# Fitting a helical minibinder to an S4 domain protein

A surface that mixes charged side chains with exposed hydrocarbon poses a double problem: a binder must cover the nonpolar parts without stranding polar groups away from water. The target here, an RNA-binding S4 domain-containing protein from Alphaproteobacteria, presents such a surface.

Target sequence: MNEKIRLDTWLWYARFYKSRTLSSKAISSGHLRVNSTKVNKPASKIQIDDVLTINYGNGVRLIQVKNLGSRRGPASEAQELYFDKSTKETTSFDLNSVSEKSNKSANKRPTKKDRRILDKIVAKTLE

Starting binder, 63 residues in three helices: SYYMRMFVRDIVEALRAVGWLEGKMTEEDYELVLEDSRYMAEEYGFSPEMGVRVLERIIRVNQ

The two are predicted to dock like this:
Amino acid sequence: MNEKIRLDTWLWYARFYKSRTLSSKAISSGHLRVNSTKVNKPASKIQIDDVLTINYGNGVRLIQVKNLGSRRGPASEAQELYFDKSTKETTSFDLNSVSEKSNKSANKRPTKKDRRILDKIVAKTLE
Amino acid sequence: SYYMRMFVRDIVEALRAVGWLEGKMTEEDYELVLEDSRYMAEEYGFSPEMGVRVLERIIRVNQ
């Protein structure tokens, strides 16, 4: 029996991305491969044992799906959804301290001008 | 509060990622942001309905 889950949902459950929107954008922007094949449809299905390649621009993470998950739980639960198959050197220093930032930066971060625009929108909403 | 500001900021960043600022957000994109708004609300300790209301306010106030 081959249960499957959407790639964008799974990446979000596993906490590779802060939101499903960000995981969907990373996929559509060509940052994901499933079993060495580039995938650009966020709704593409994956299953246990699939191997994902996540391209961060400055590096690549190789992970294997261990479980499909049923919700976006705490970080400890999310870590149980996959095996990290990346090189040990990349997992043993500064990359660990910024791994959530790296996942978020799979989408280009805003420029200084963009951030000013976003801050104004936030402020106006809170008025 | 600090949490409400962070919550609003996270929704705004999701809207930017789907091209809302450039007028490129599709109906499918909006539905994804709407679902994200509900889940983000719960992570910040707000009701999912608050997430919907905040998303709608962001769009309304910044038209």
């Amino acid at each position: 029996m081959n249960e499957k889950i959407r790639l964008d949902t799974w990446l979000w459950y596993a906490r590779f991305y802060k939101s499903r929107t960000l995981s969907s954008k990373a996929i559509s922007s060509g940052h994901l491969r499933v079993n060495s094949t580039k995938v650009n449809k966020p709704a593409s299905k994956i299953q246990i044992d699939d191997v994902l390649t996540i391209n961060y621009g400055n590096g690549v993470r190789l992970i294997q799906v261990k479980n499909l998950g049923s919700r976006r739980g705490p970080a400890s639960e999310a870590q149980e959804l996959y095996f990290d198959k990346s090189t040990k050197e990349t997992t043993s220093f500064d990359l660990n301290s910024v791994s959530e930032k790296s996942n978020k930066s799979a989408n280009k971060r805003p420029t200084k001008k963009d951030r000013r625009i976003l801050d104004k929108i936030v402020a106006k909403t809170l008025e | 509060s600090y949490y409400m500001r962070m919550f609003v900021r996270d929704i705004v960043e999701a809207l930017r990622a789907v091209g809302w600022l450039e007028g490129k957000m599709t109906e499918e994109d909006y539905e994804l942001v709407l679902e994200d708004s509900r889940y983000m609300a719960e992570e910040y300790g707000f009701s999912p309905e608050m997430g919907v209301r905040v998303l709608e306010r962001i769009i309304r106030v910044n038209q």

Nothing is measured in a laboratory; all structures and outcomes are computer predictions. Each variant applies one or more swaps to the template, the best design so far. Residues belong to the binder unless marked as the target's.

## Helices 1 and 2 along the target's N-terminal region

A14V enlarges an alanine that rests against target T21. Relative to the starting template, the variant is predicted to bind far better, and it becomes the template. V14 touches both T21 and L22 of the target, suggesting that its added methyl groups fill space that alanine leaves open. D36 also gains a hydrogen bond to target S19.

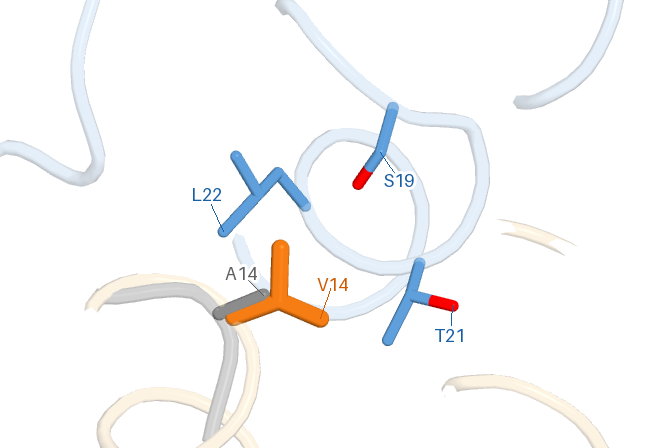
A14V beside target S19, T21 and L22, with the old side chain gray, the new one orange and target residues blue. The close-ups each come from a single predicted structure, whose polar contacts are dashed; some don't hold up in repeat predictions, and the text doesn't count them.

M4Q/V12M/A17V alters residues that respectively graze target L126, lie against target L118 and I121, and touch target K25. This binder is predicted to stick less well than the template. V17 adds target L22 and N107, but R57 and V61 each lose a backbone hydrogen bond. The bulkier side chains may nudge helix 3 out of position.

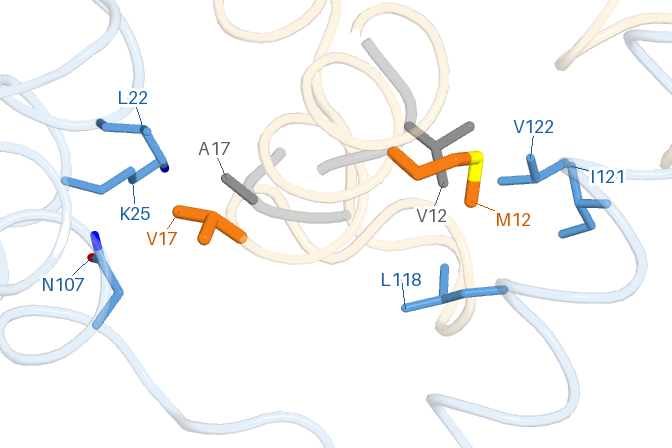
V12M and A17V with target L22, K25, N107, L118, I121 and V122.

E43R reverses the charge of a glutamate salt-bridged to target R15 and R72. Modelled association is strongly disfavored relative to the template. R43 finds no lasting partner, probably because both arginines repel it, and the bridge from D10 to target K18 also disappears.

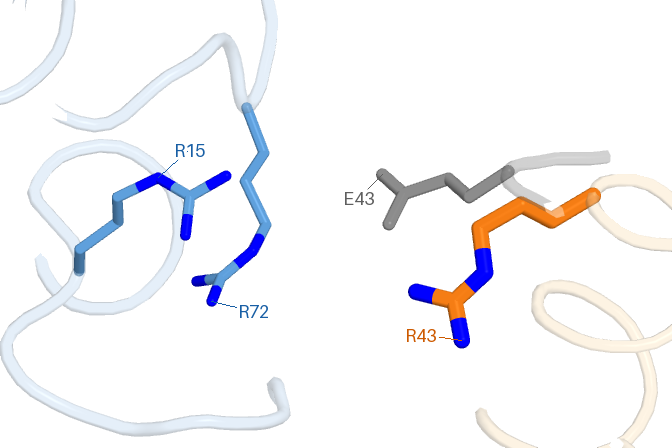
E43R with target R15 and R72.

## Helices 1 and 3 and the target's C-terminal helix

In L32S/Y39V/R57T, the outgoing leucine brushes target T21, the tyrosine rests on target W12, and the arginine hydrogen-bonds to the backbone of target T125 and E127. The predicted effect is to strengthen binding, and all three swaps enter the template. The binder shifts: S32 hydrogen-bonds to target T21, V39 keeps target W12, and T57 meets target K124. The new hydrogen bond may help, but its effect is not isolated.

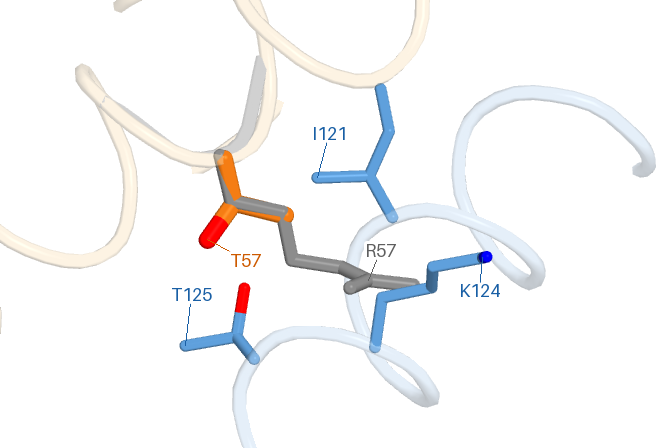
R57T with target I121, K124 and T125, the old binder overlaid on the new pose.

M4L/R5E/V14A replaces M4, which touches target V122; R5, which touches target L118 and pairs with target D119; and V14, on target T21 and L22. The variant is predicted to bind worse than the template. E5 pairs with target R115 but sits near the like charge of target D119, while A14 makes only glancing contact. Either could outweigh the added reach of L4 to target L126.

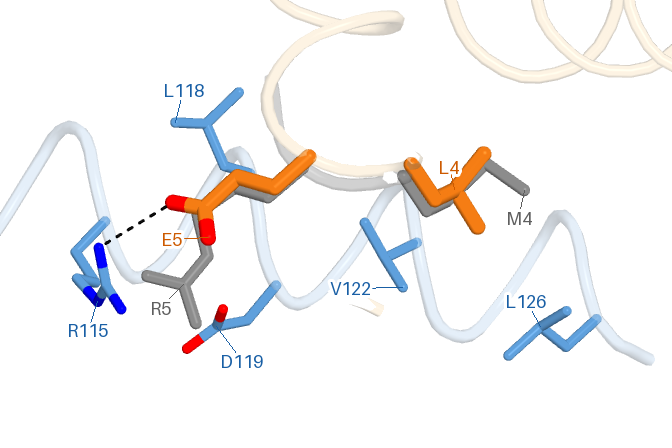
R5E and M4L with target R115, L118, D119, V122 and L126.

R5V/E13I/V14I changes the same R5 and V14, plus E13, which lies against target L22. This binder is expected to stick far less well than the template. It moves, bringing I13 and I14 onto target V60 and separating D10 from target K18. Trading charged residues for hydrocarbon may encourage this different placement.

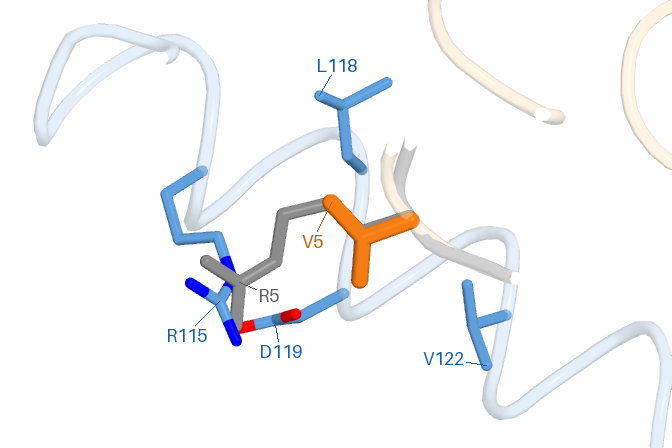
R5V with target R115, L118, D119 and V122, the old binder overlaid on the new pose.

R16Y/T57R replaces an arginine with no stable partner and a threonine touching target K124. Predicted association is favored over the template, so both swaps are kept. The binder shifts again, and R57 regains its backbone hydrogen bonds. Y16 lies against target P110, D114 and L118 and hydrogen-bonds to that aspartate. A ring tipped with a hydroxyl plausibly suits this mixed patch, though either swap could supply the gain.

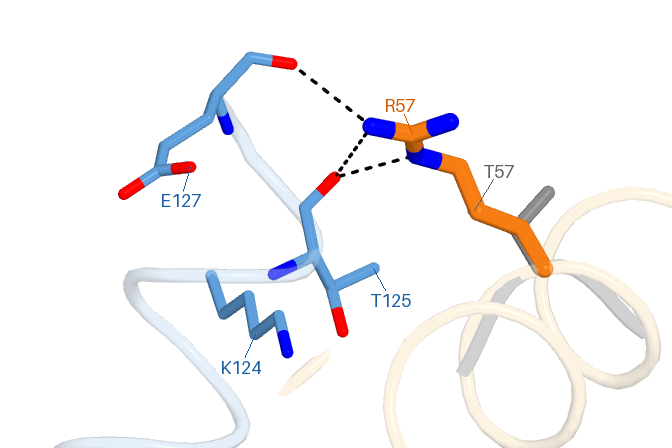
T57R with target K124, T125 and E127, the old binder overlaid on the new pose.

L21V/E43D shortens a loop leucine on target I117 and L118 and the glutamate bridging target R15 and R72. The computed effect is weaker binding than the template's. V21 only skims its neighbors, and D43 keeps just target R72. Both swaps preserve chemical character, so reach is the likely problem.

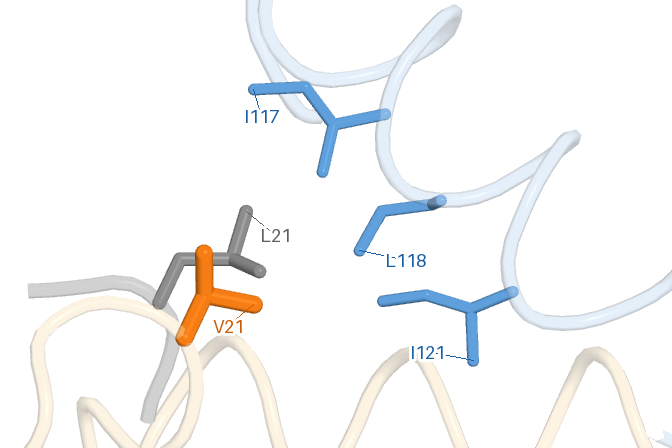
L21V with target I117, L118 and I121.

E13F/R57M exchanges a glutamate grazing target K18 and L22 and the arginine bonded to target T125 and E127. The variant is expected to bind about as well as the template, which stays. F13 contacts target L22 and P110, while M57 touches target T125 without hydrogen bonds. Gain and loss may cancel, or both may be small.

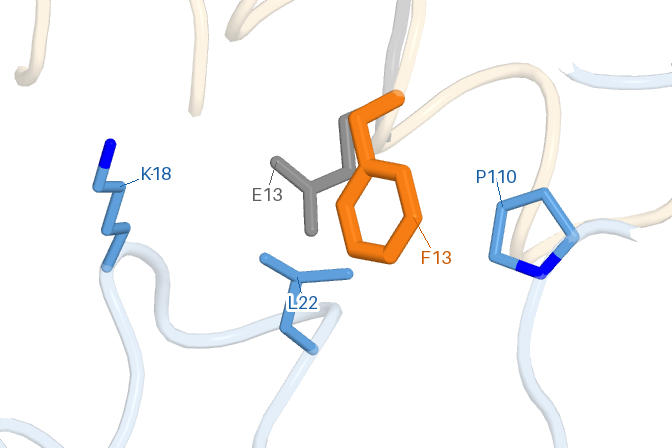
E13F with target K18, L22 and P110.

## The polar patch around target T21 and its flanks

R5I/D36E alters R5, now on target L126, and D36, which hydrogen-bonds to target S19 and T21. This binder is predicted to hold on far less well than the template. I5 keeps its neighbor, but E36 has no stable contact, and S32 loses its bonds to target T21. An extra methylene may be too much for this closely spaced network.

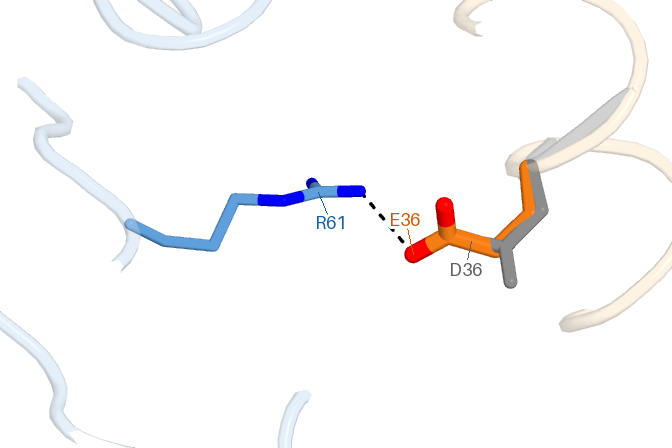
D36E with target R61, the old binder overlaid on the new pose.

V18E puts an acid in place of a valine resting on target K25. Computed association is strongly disfavored relative to the template. E18 forms no salt bridge with the lysine, nor any other steady contact. Valine probably uses the lysine's hydrocarbon stem, where a carboxylate would shed water without compensation.

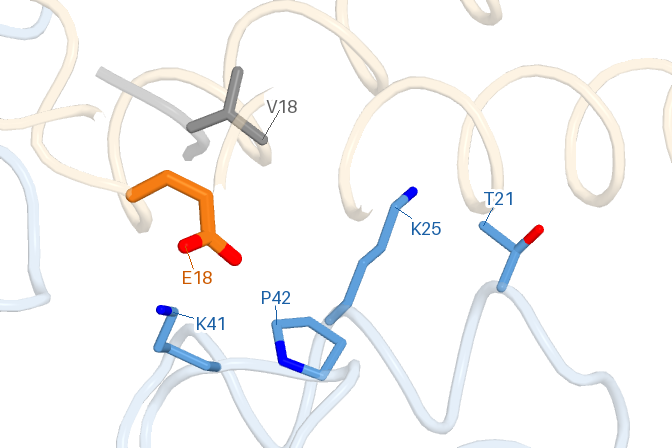
V18E with target T21, K25, K41 and P42.

V18Y/W20F/L21Y changes that valine, the tryptophan on target I121, and the leucine on target I117 and L118. The swaps are predicted to weaken binding greatly compared with the template. The binder cannot be placed reliably, so no contacts explain the loss, although crowding by the tyrosines is possible.

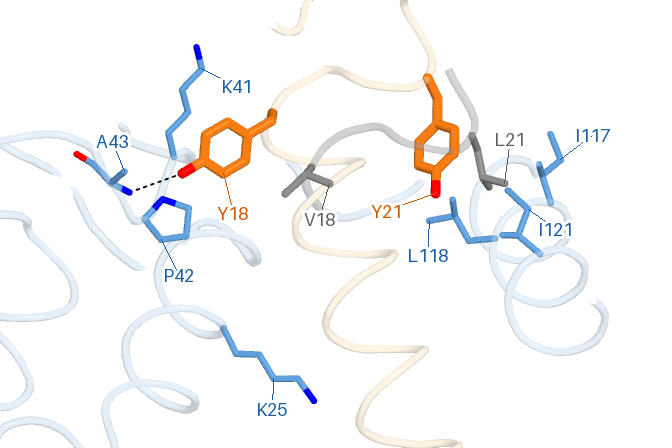
L21Y and V18Y with target K25, K41, P42, A43, I117, L118 and I121.

Y16R/S32L/V61A replaces residues that hydrogen-bond to target D114, T21 and K124, respectively, the last through its backbone. Relative to the template, the variant is predicted to bind worse. Those bonds all vanish, and a new one from R16 to the backbone of target K108 apparently fails to compensate.

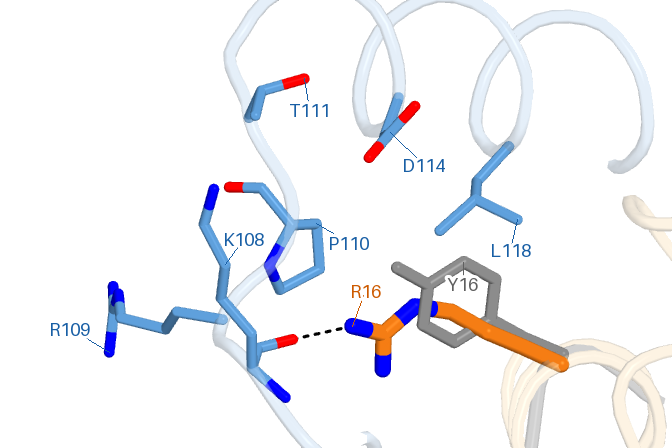
Y16R with target K108, R109, P110, T111, D114 and L118.

V12I/D36H enlarges the valine nestled among target L118, I121 and V122 and the aspartate bonded to target S19 and T21. This binder is expected to stick far less well than the template. No dependable pose emerges. Histidine may be a poor stand-in for a compact carboxylate, but I12 could also contribute.

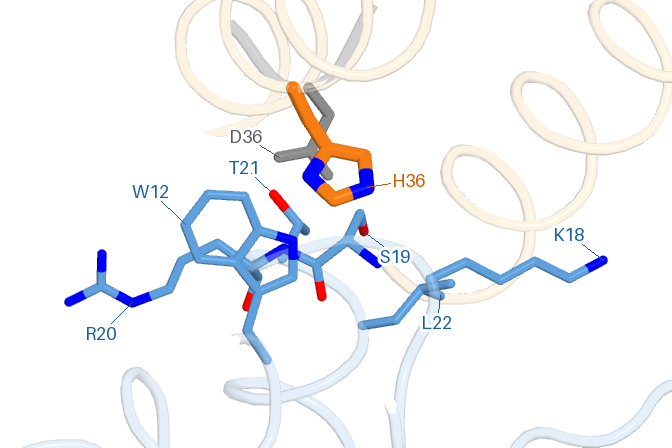
D36H with target W12, K18, S19, R20, T21 and L22, the variant overlaid on the template's pose.

## Charged edges of the interface

V14A/E43R/R57K alters the packing against target T21 and L22, the bridges to target R15 and R72, and the bonds to target T125 and E127. Predicted association is heavily disfavored relative to the template. In a shifted pose, A14 and R43 lack stable contacts, and K57 holds only target T125. The loss agrees with the earlier single swaps at positions 14 and 43.

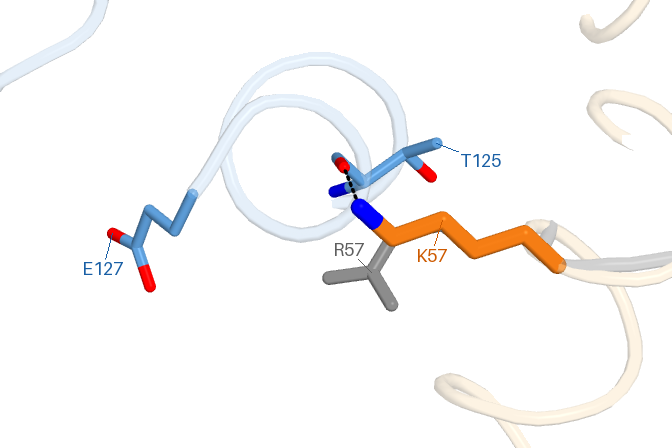
R57K with target T125 and E127, the old binder overlaid on the new pose.

D29A/N62Y replaces an aspartate paired with target K25 and an asparagine against target I121. The predicted effect is to leave binding about as it is, and the template is retained. A29 loses the salt bridge, while Y62 keeps target I121. The bridge may be worth little, or new contacts, such as M4 with target L126, may offset its loss.

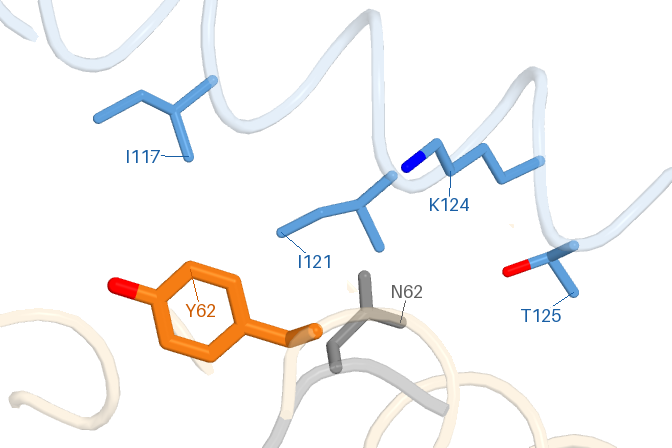
N62Y with target I117, I121, K124 and T125.

## Side chains facing target T21 and L118

R5I/D36L puts hydrocarbon in place of the arginine on target L126 and the aspartate bonded to target S19 and T21. The variant is expected to bind far worse than the template. Its placement is uncertain, but leucine's inability to make aspartate's hydrogen bonds is a likely cause. R5I also accompanies D36E, so it may share responsibility in both cases.

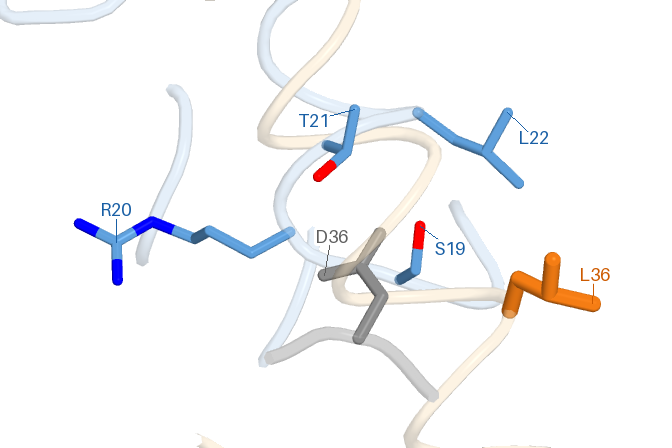
D36L with target S19, R20, T21 and L22, the variant overlaid on the template's pose.

E13K/V14L changes the glutamate skimming target K18 and L22 and the valine on target T21 and L22. This binder is predicted to stick much more weakly than the template. L14 keeps both neighbors, K13 has no steady partner, and E43 loses target R15. Added positive charge near target K18, or leucine's greater length, may disturb the fit.

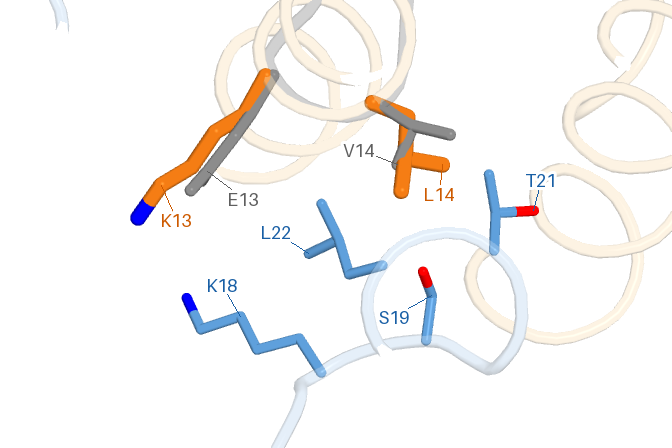
V14L and E13K with target K18, S19, T21 and L22.

R5K/V12A/V18Q alters R5 on target L126, V12 among target L118, I121 and V122, and V18 on target K25. Modelled association is strongly disfavored relative to the template. K5 keeps its contact, but A12 scarcely reaches the target. Q18 hydrogen-bonds to target K25, which loses its bridge to D29. Reduced nonpolar packing is a plausible cause.

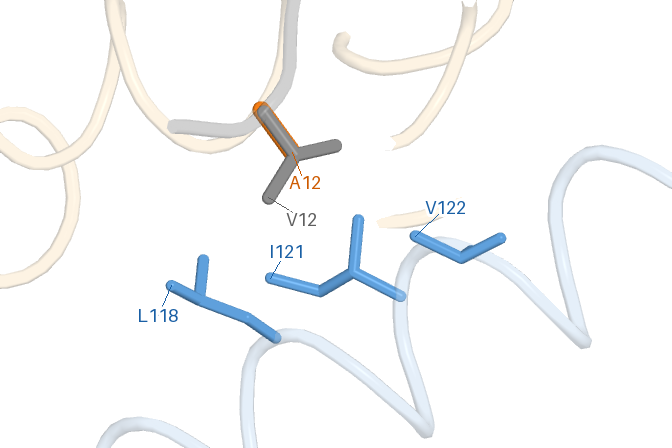
V12A with target L118, I121 and V122.

## The interface as a whole

The best design carries A14V/R16Y/L32S/Y39V, with position 57 returned to its original arginine. Its interface is modelled with confidence, and it is predicted to bind far better than the starting binder.

Final sequence: SYYMRMFVRDIVEVLYAVGWLEGKMTEEDYESVLEDSRVMAEEYGFSPEMGVRVLERIIRVNQ

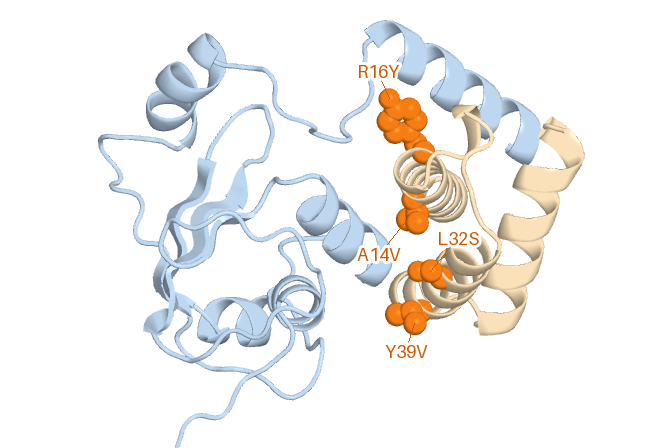
The final complex, with the target pale blue, the binder pale orange and side chains that differ from the start as orange spheres.

Against the target's N-terminal region, the predictions favor compact nonpolar residues beside well-placed polar ones. Single swaps give the firmest support: valine over alanine at 14 against target T21 and L22, valine over glutamate at 18 against target K25, and glutamate over arginine at 43 facing target R15 and R72. Combined swaps suggest keeping short hydrogen-bonding residues, D36 and S32, around target T21.

Along the target's C-terminal helix, the favored design covers I117, L118, I121 and V122 of the target with the binder's V8, V12, W20 and L21, flanked by hydrogen bonds from Y16 and R57. Positions 13, 29, 57 and 62 appear to allow some variation. The predictions argue against a positive charge at 43 or an acid at 18 and, less directly, against replacing D36, resizing V12, enlarging V14, or shortening L21 and E43.